Scientist: The target is a GyrI-like small molecule binding domain-containing protein, with the sequence: MEIVIETILNIEGNRGLRRGTFHVLDREFKKNPTFTAAVTAYEWIQSQIRESGFRQTVIEKVTWNENNDITEDVKQIRPIIKDDLPF

The starting minibinder is: NKAKIKIKKIGDKIVELEIVKLPVKKGASVEINARFEDDELIFEVDIKKADGLHLEIRNTVQNVKSEKERRRAVESQVALIERILDKELN

Predicted starting complex, target first:
Amino acid sequence: MEIVIETILNIEGNRGLRRGTFHVLDREFKKNPTFTAAVTAYEWIQSQIRESGFRQTVIEKVTWNENNDITEDVKQIRPIIKDDLPF
Amino acid sequence: NKAKIKIKKIGDKIVELEIVKLPVKKGASVEINARFEDDELIFEVDIKKADGLHLEIRNTVQNVKSEKERRRAVESQVALIERILDKELN
Repeated sequence: MEIVIETILNIEGNRGLRRGTFHVLDREFKKNPTFTAAVTAYEWIQSQIRESGFRQTVIEKVTWNENNDITEDVKQIRPIIKDDLPF
Repeated sequence: NKAKIKIKKIGDKIVELEIVKLPVKKGASVEINARFEDDELIFEVDIKKADGLHLEIRNTVQNVKSEKERRRAVESQVALIERILDKELN
């Protein structure tokens, strides 16, 4: 199935709005639509940051299908890596 | 197969875009609008892909006052958009 994700990022004073259509797995979306959308948006935001050259980025707003605000959900997504210790 | 875009400034409001090459061979279409408003560059892109997926981009570049800063901002945005187009239309 498809969802529309909109991101508004501020990258060192450059504000960018992007809106795009994404394919998501029906099974994963039905289990947890908010989480599926937030992970998809998180991955897209990381791609946008890489395109900018890994500049300091503020996540201003993230939605799926216009009215589903997942900004805080996206901000809470953290990958677990060896060098990312909890202290 | 990359898009090449030339930007011509017409006064302070409307920038004429000359697209030298547009990658439409995959059934995709690209529309690009760029303009200067005060000391900001506003760059808008609309990509409709052959699989029916749609991507919209609106980038605002701050503090572009001098002609050198404006040219550099346009060149930077064009380079960024070319990377995005290559990824989306490849």

All structures and outcomes here are computed predictions, not measurements.

For the first step, I'm thinking about E56→I + L80→P in the binder. Worth it?

Colleague: Probably not; binding is predicted to fall sharply. Binder E56 pairs backbones and forms a salt bridge with target R19, while binder L80 rests against target E51. Isoleucine cannot keep that bridge, and proline may disrupt the binder's helix. The starting design remains our reference.

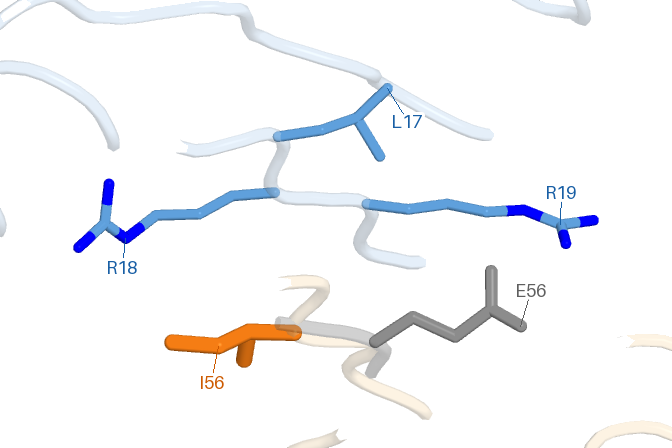
Binder E56→I near target L17, R18 and R19, with the old side chain gray, the new one orange and target residues blue. Here and below, any dashes link polar atoms that lie close in one sampled model; some don't hold up in repeat predictions, and the text doesn't count them.

Scientist: Is it true that E56→Y + R58→Y binds more poorly than the reference?

Colleague: Yes, far more poorly, by prediction. These binder positions pair backbones with target R19 and L17. The variant has no reliable bound structure, so I can only infer that the missing salt bridge or the bulky rings unsettle the strand.

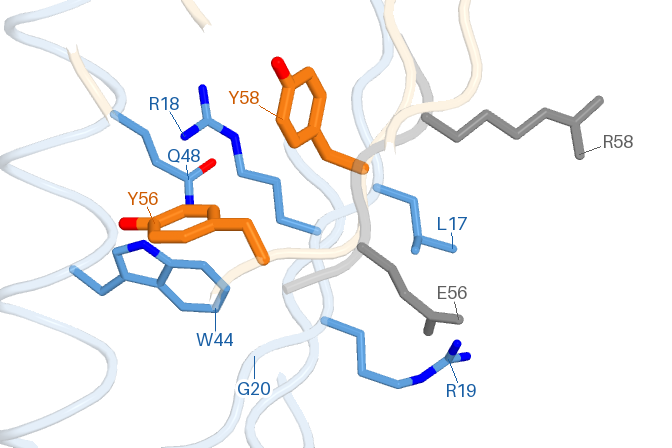
Binder E56→Y + R58→Y overlaid on the reference pose, near target L17, R18, R19 and W44.

Scientist: Is L55→Y + E56→Q likely to harm binding?

Colleague: Yes, a large loss is expected. Binder L55 sits against target W44, where tyrosine may be too big. Glutamine keeps roughly glutamate's shape but lacks the charge that complements target R19.

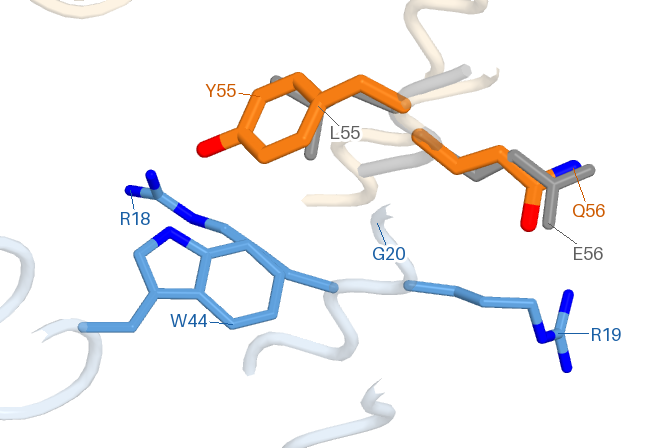
Binder L55→Y + E56→Q overlaid on the reference pose, near target R18, R19, G20 and W44.

Scientist: Does E56→D + R83→E outperform the reference?

Colleague: No, it is predicted to underperform badly. Aspartate keeps the charge but may not reach target R19. Binder R83 donates a hydrogen bond to the backbone of target E51; glutamate cannot, and could repel that acidic residue.

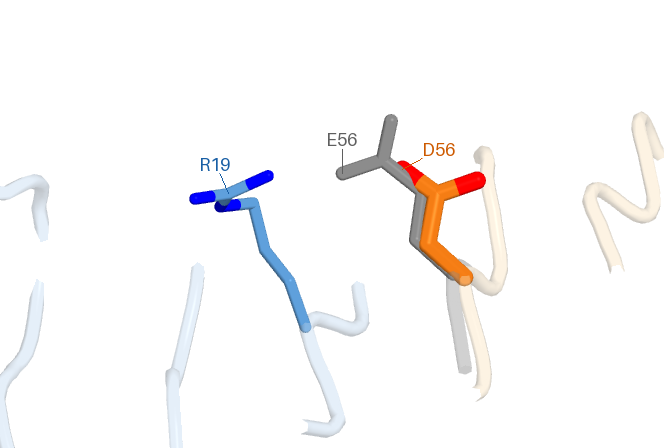
Binder E56→D overlaid on the reference pose, beside target R19.

Scientist: True or false: I57→V + R58→S makes a weaker binder.

Colleague: True, much weaker in the prediction. Binder I57 leans on target R18, and valine offers less surface there. Serine could retain the backbone bond to target L17, but may support the strand less well.

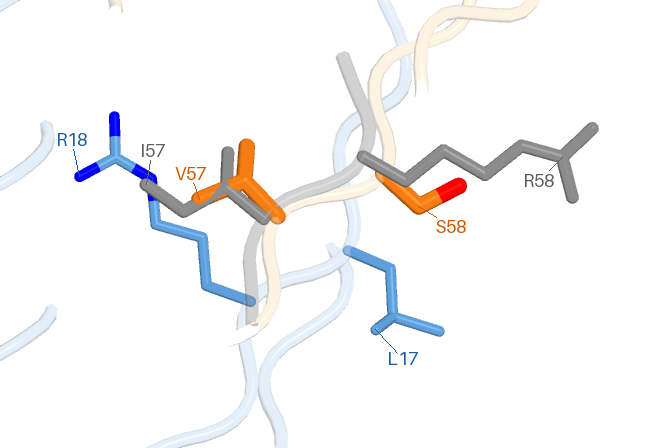
Binder I57→V + R58→S beside target L17 and R18.

Scientist: Would L55→R + E56→H be worth making?

Colleague: Probably not; predicted binding drops steeply. Arginine replaces the hydrophobic contact on target W44 with a positive charge near an arginine-rich target strand. Histidine also gives up the negative charge facing target R19. Either could be responsible.

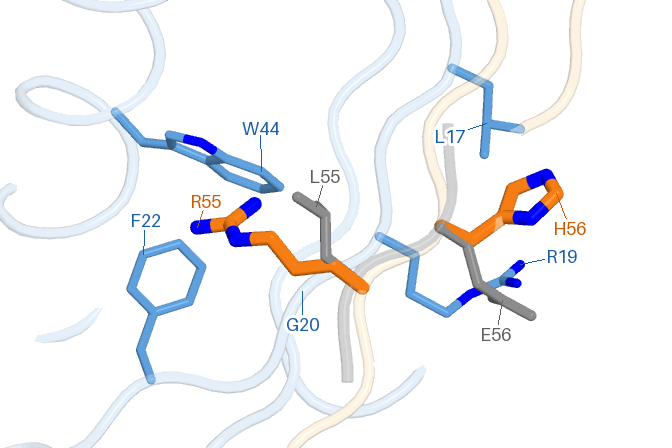
Binder L55→R + E56→H overlaid on the reference pose, near target R19, F22 and W44.

Scientist: Would I be right that K8→I + A28→S binds more poorly?

Colleague: No, it is predicted to bind more strongly, and becomes the reference. Neither position makes a lasting target contact before or after, so contacts don't explain the gain. Isoleucine favors strands and might steady the binder's fold.

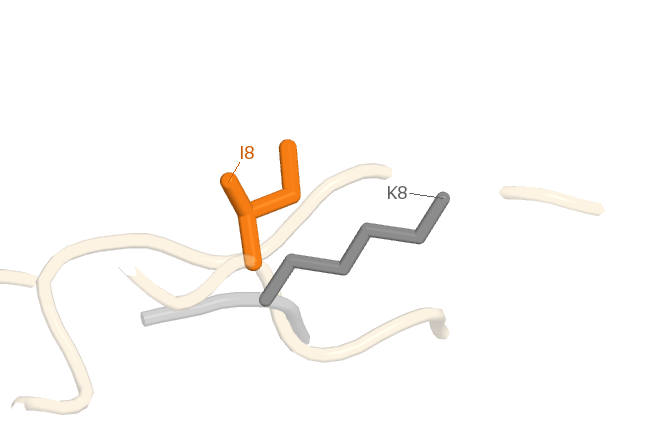
Binder K8→I, with no target residue close enough to draw.

Scientist: Is N59→H + L80→R likely to be harmful?

Colleague: Yes, the computed loss is large. Binder N59 only grazes target R15, G16 and L17, and histidine may fit poorly there. Arginine at binder position 80 might attract target E51, but could spoil the packing that leucine provides.

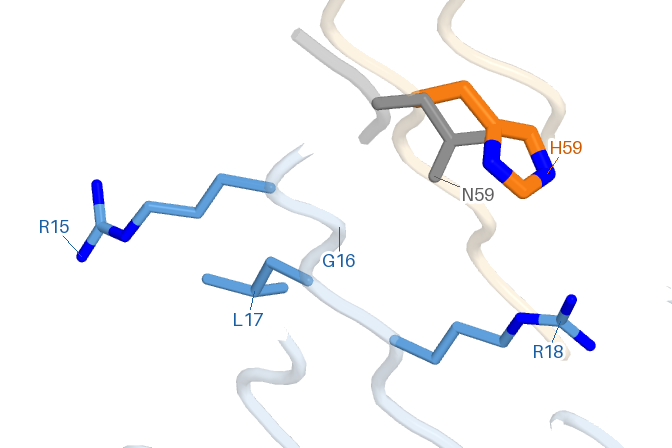
Binder N59→H overlaid on the reference pose, near target R15, G16, L17 and R18.

Scientist: Is it correct that L53→K + V64→A outperforms the reference?

Colleague: Correct, as predicted, and both substitutions carry forward. Binder L53 lies against target T21 and H23. Lysine keeps the T21 contact and adds a salt bridge to target E2. That plausibly helps, though binder position 64, without a persistent contact either way, may contribute too.

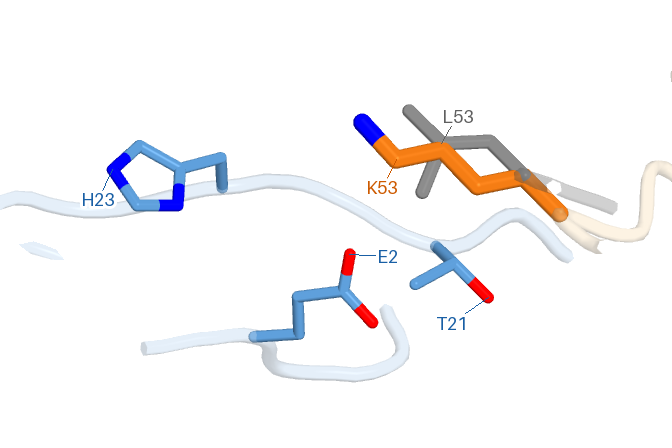
Binder L53→K beside target E2, T21 and H23.

Scientist: True or false: K4→E + E31→S weakens binding.

Colleague: False; predicted binding barely shifts. Neither of these binder strand positions engages the target steadily, before or after, which fits the outcome. The reference stays as it is.

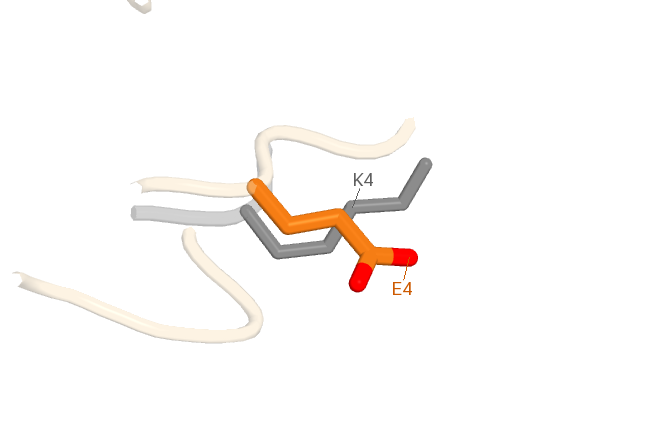
Binder K4→E, with no target residue near enough to show.

Scientist: How about R58→A + I84→M? Worth it?

Colleague: Probably not; a large fall in binding is predicted. Binder R58 pairs backbones with target L17, and alanine may weaken that strand. Binder I84 nestles against target R18 and E51, where flexible methionine might fit less snugly.

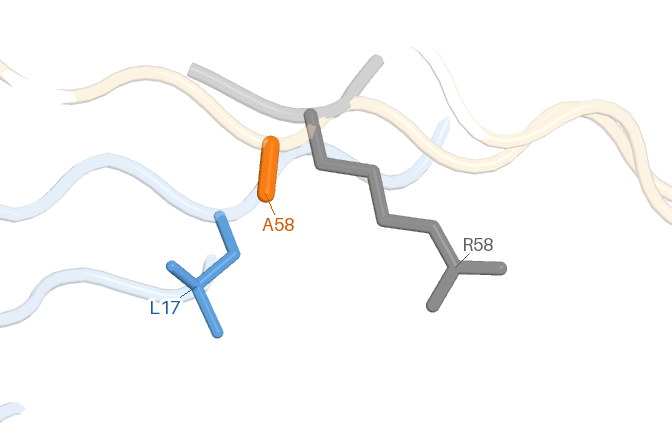
Binder R58→A beside target L17.

Scientist: Is it true that E31→S + H54→W binds less well than the reference?

Colleague: No, it is modelled as binding better, and becomes the new reference. Binder H54 only brushes target R19, G20 and T21. Tryptophan packs against these and target V4, while its backbone hydrogen-bonds to T21, although binder K53 loses its bridge to target E2. Binder position 31 still has no steady contact, so tryptophan seems the likelier contributor, without being tested alone.

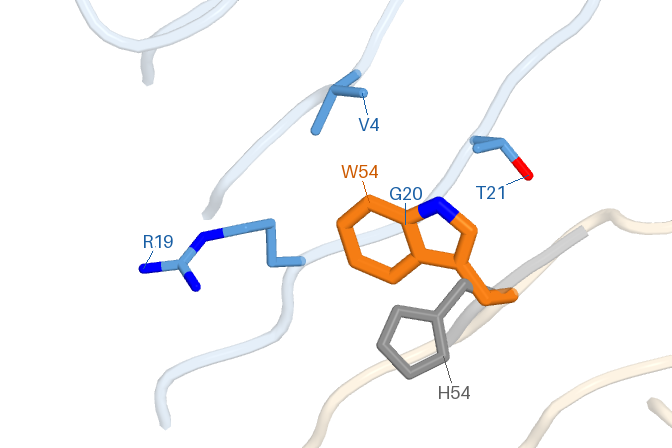
Binder H54→W beside target V4, R19, G20 and T21.

Scientist: Is W54→V + Q62→K likely to hurt?

Colleague: No, it is predicted to be neutral. Valine gives up tryptophan's packing and hydrogen bonds. However, binder K62 packs against target G13 and makes a backbone hydrogen bond to target N14, residues that glutamine only skims, and binder I84 gains contact with target E51. These changes may cancel out. Neither substitution is kept.

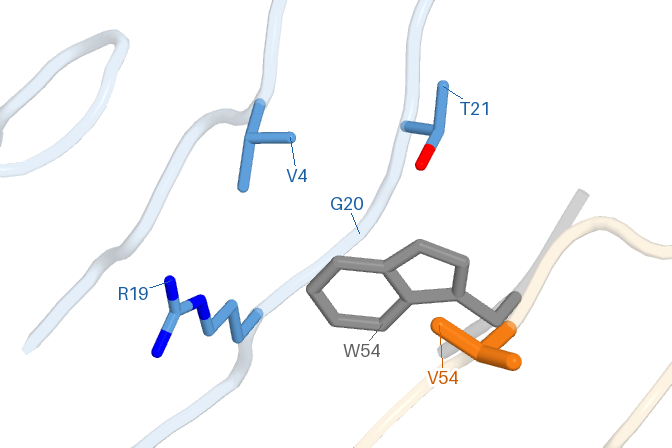
Binder W54→V beside target V4, R19, G20 and T21.

Scientist: Is it fair to say L55→Y + L80→Y beats the reference?

Colleague: No, its predicted binding is far worse. The binder's leucines meet target W44 and E51, respectively. Tyrosines are larger and more polar, and may crowd either site.

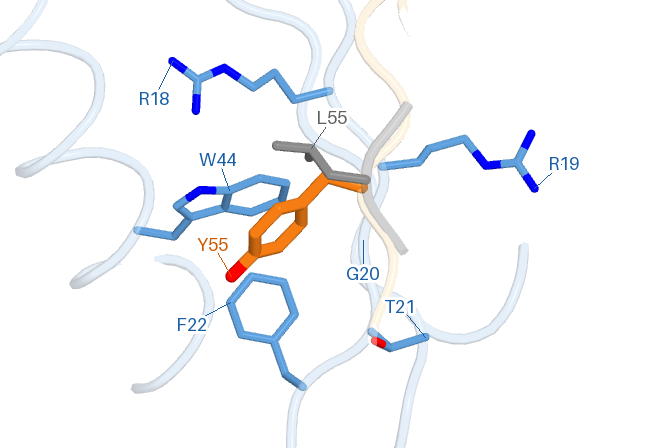
Binder L55→Y near target R18, G20, F22 and W44.

Scientist: True or false: L55→M + R83→Y makes the binder weaker.

Colleague: False, it is predicted to be stronger, and both are kept. Binder M55 holds on to target W44 and also reaches target R18, perhaps because its unbranched chain adapts to the space. Binder Y83 packs against target E51 instead of hydrogen-bonding to its backbone. Elsewhere, binder T60 gains a hydrogen bond to the backbone of target R15, and binder I84 shifts from target R18 to E51. Either substitution could supply the gain.

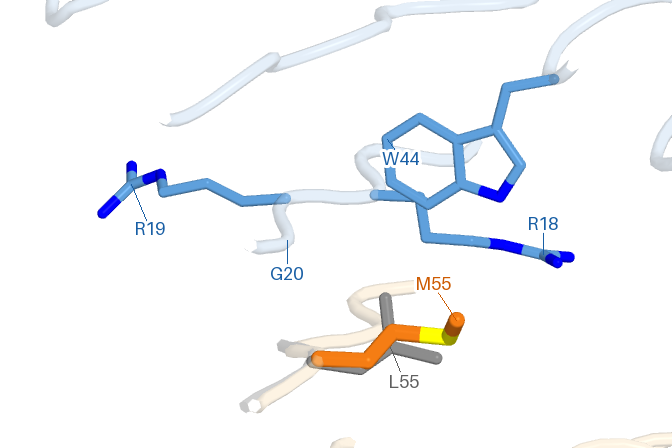
Binder L55→M near target R18, R19, G20 and W44.

Scientist: I'm considering W54→Y + M55→W. Is it worthwhile?

Colleague: Probably not; binding is expected to fall a long way. Tyrosine may cover less of target V4 and R19 through T21 than binder W54 does. A rigid tryptophan may not fit where binder M55 meets target R18 and W44.

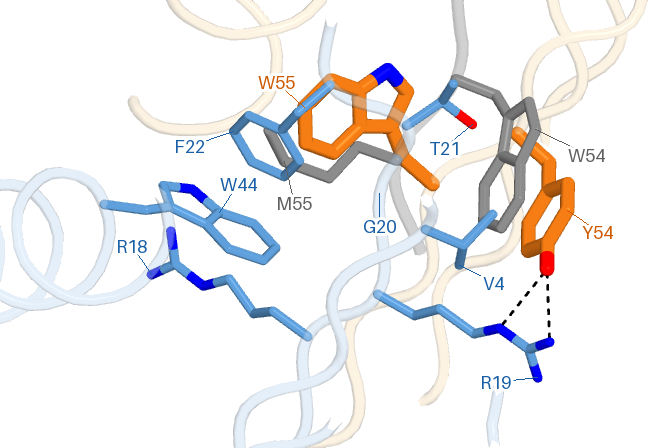
Binder W54→Y + M55→W near target V4, R18, R19, T21 and W44.

Scientist: Does I57→D + R58→L bind more poorly than the reference?

Colleague: Yes, the prediction is far worse. Aspartate might pair with target R18, but it removes binder I57's hydrophobic packing there and suits strands poorly. Binder R58 now packs against target L17 as well as pairing backbones, and leucine may not reproduce that fit.

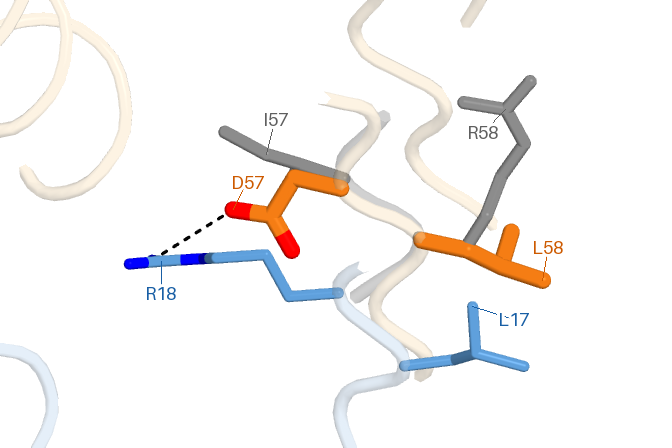
Binder I57→D + R58→L beside target L17 and R18.

Scientist: Which design comes out best overall?

Colleague: The one carrying K8→I + A28→S + E31→S + L53→K + H54→W + L55→M + V64→A + R83→Y. It is predicted to bind far better than the start, with a confidently modelled interface. Its sequence is: NKAKIKIIKIGDKIVELEIVKLPVKKGSSVSINARFEDDELIFEVDIKKADGKWMEIRNTVQNAKSEKERRRAVESQVALIEYILDKELN

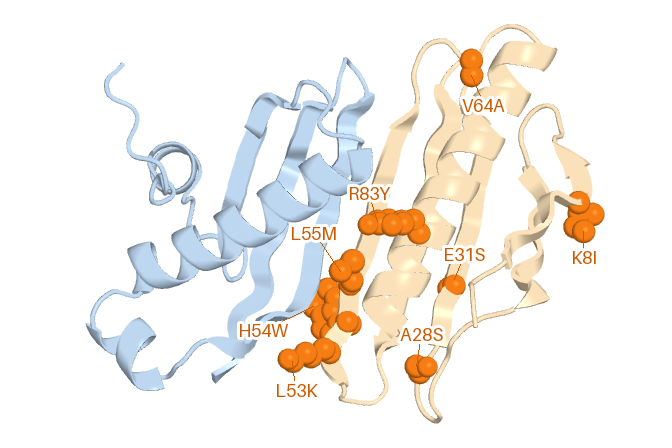
The whole final complex, with the target pale blue, the binder pale orange and side chains that differ from the start as orange spheres.

Scientist: So what does this target want from a binder?

Colleague: The predictions favor a strand whose positions 54, 56, 58 and 60 pair backbones with target T21, R19, L17 and R15. Along it, they favor binder K53 against target T21, a broad tryptophan at 54 reaching target V4, and a flexible hydrophobic residue at 55 against target W44 and R18. Valine at 54 is tolerated alongside lysine at 62. They also favor keeping binder E56 for its salt bridge to target R19, and binder I57 and R58 for packing on target R18 and L17.

On the binder's helix, Y83 and I84 pack against target E51, while binder K87 forms a salt bridge with it and a hydrogen bond with target S47.

The predictions argue against aromatic residues or arginine at binder position 55, and against replacing binder E56, I57, R58 or L80. Every variant doing so fares far worse, though each carries a second substitution, so the blame on any single position remains an inference.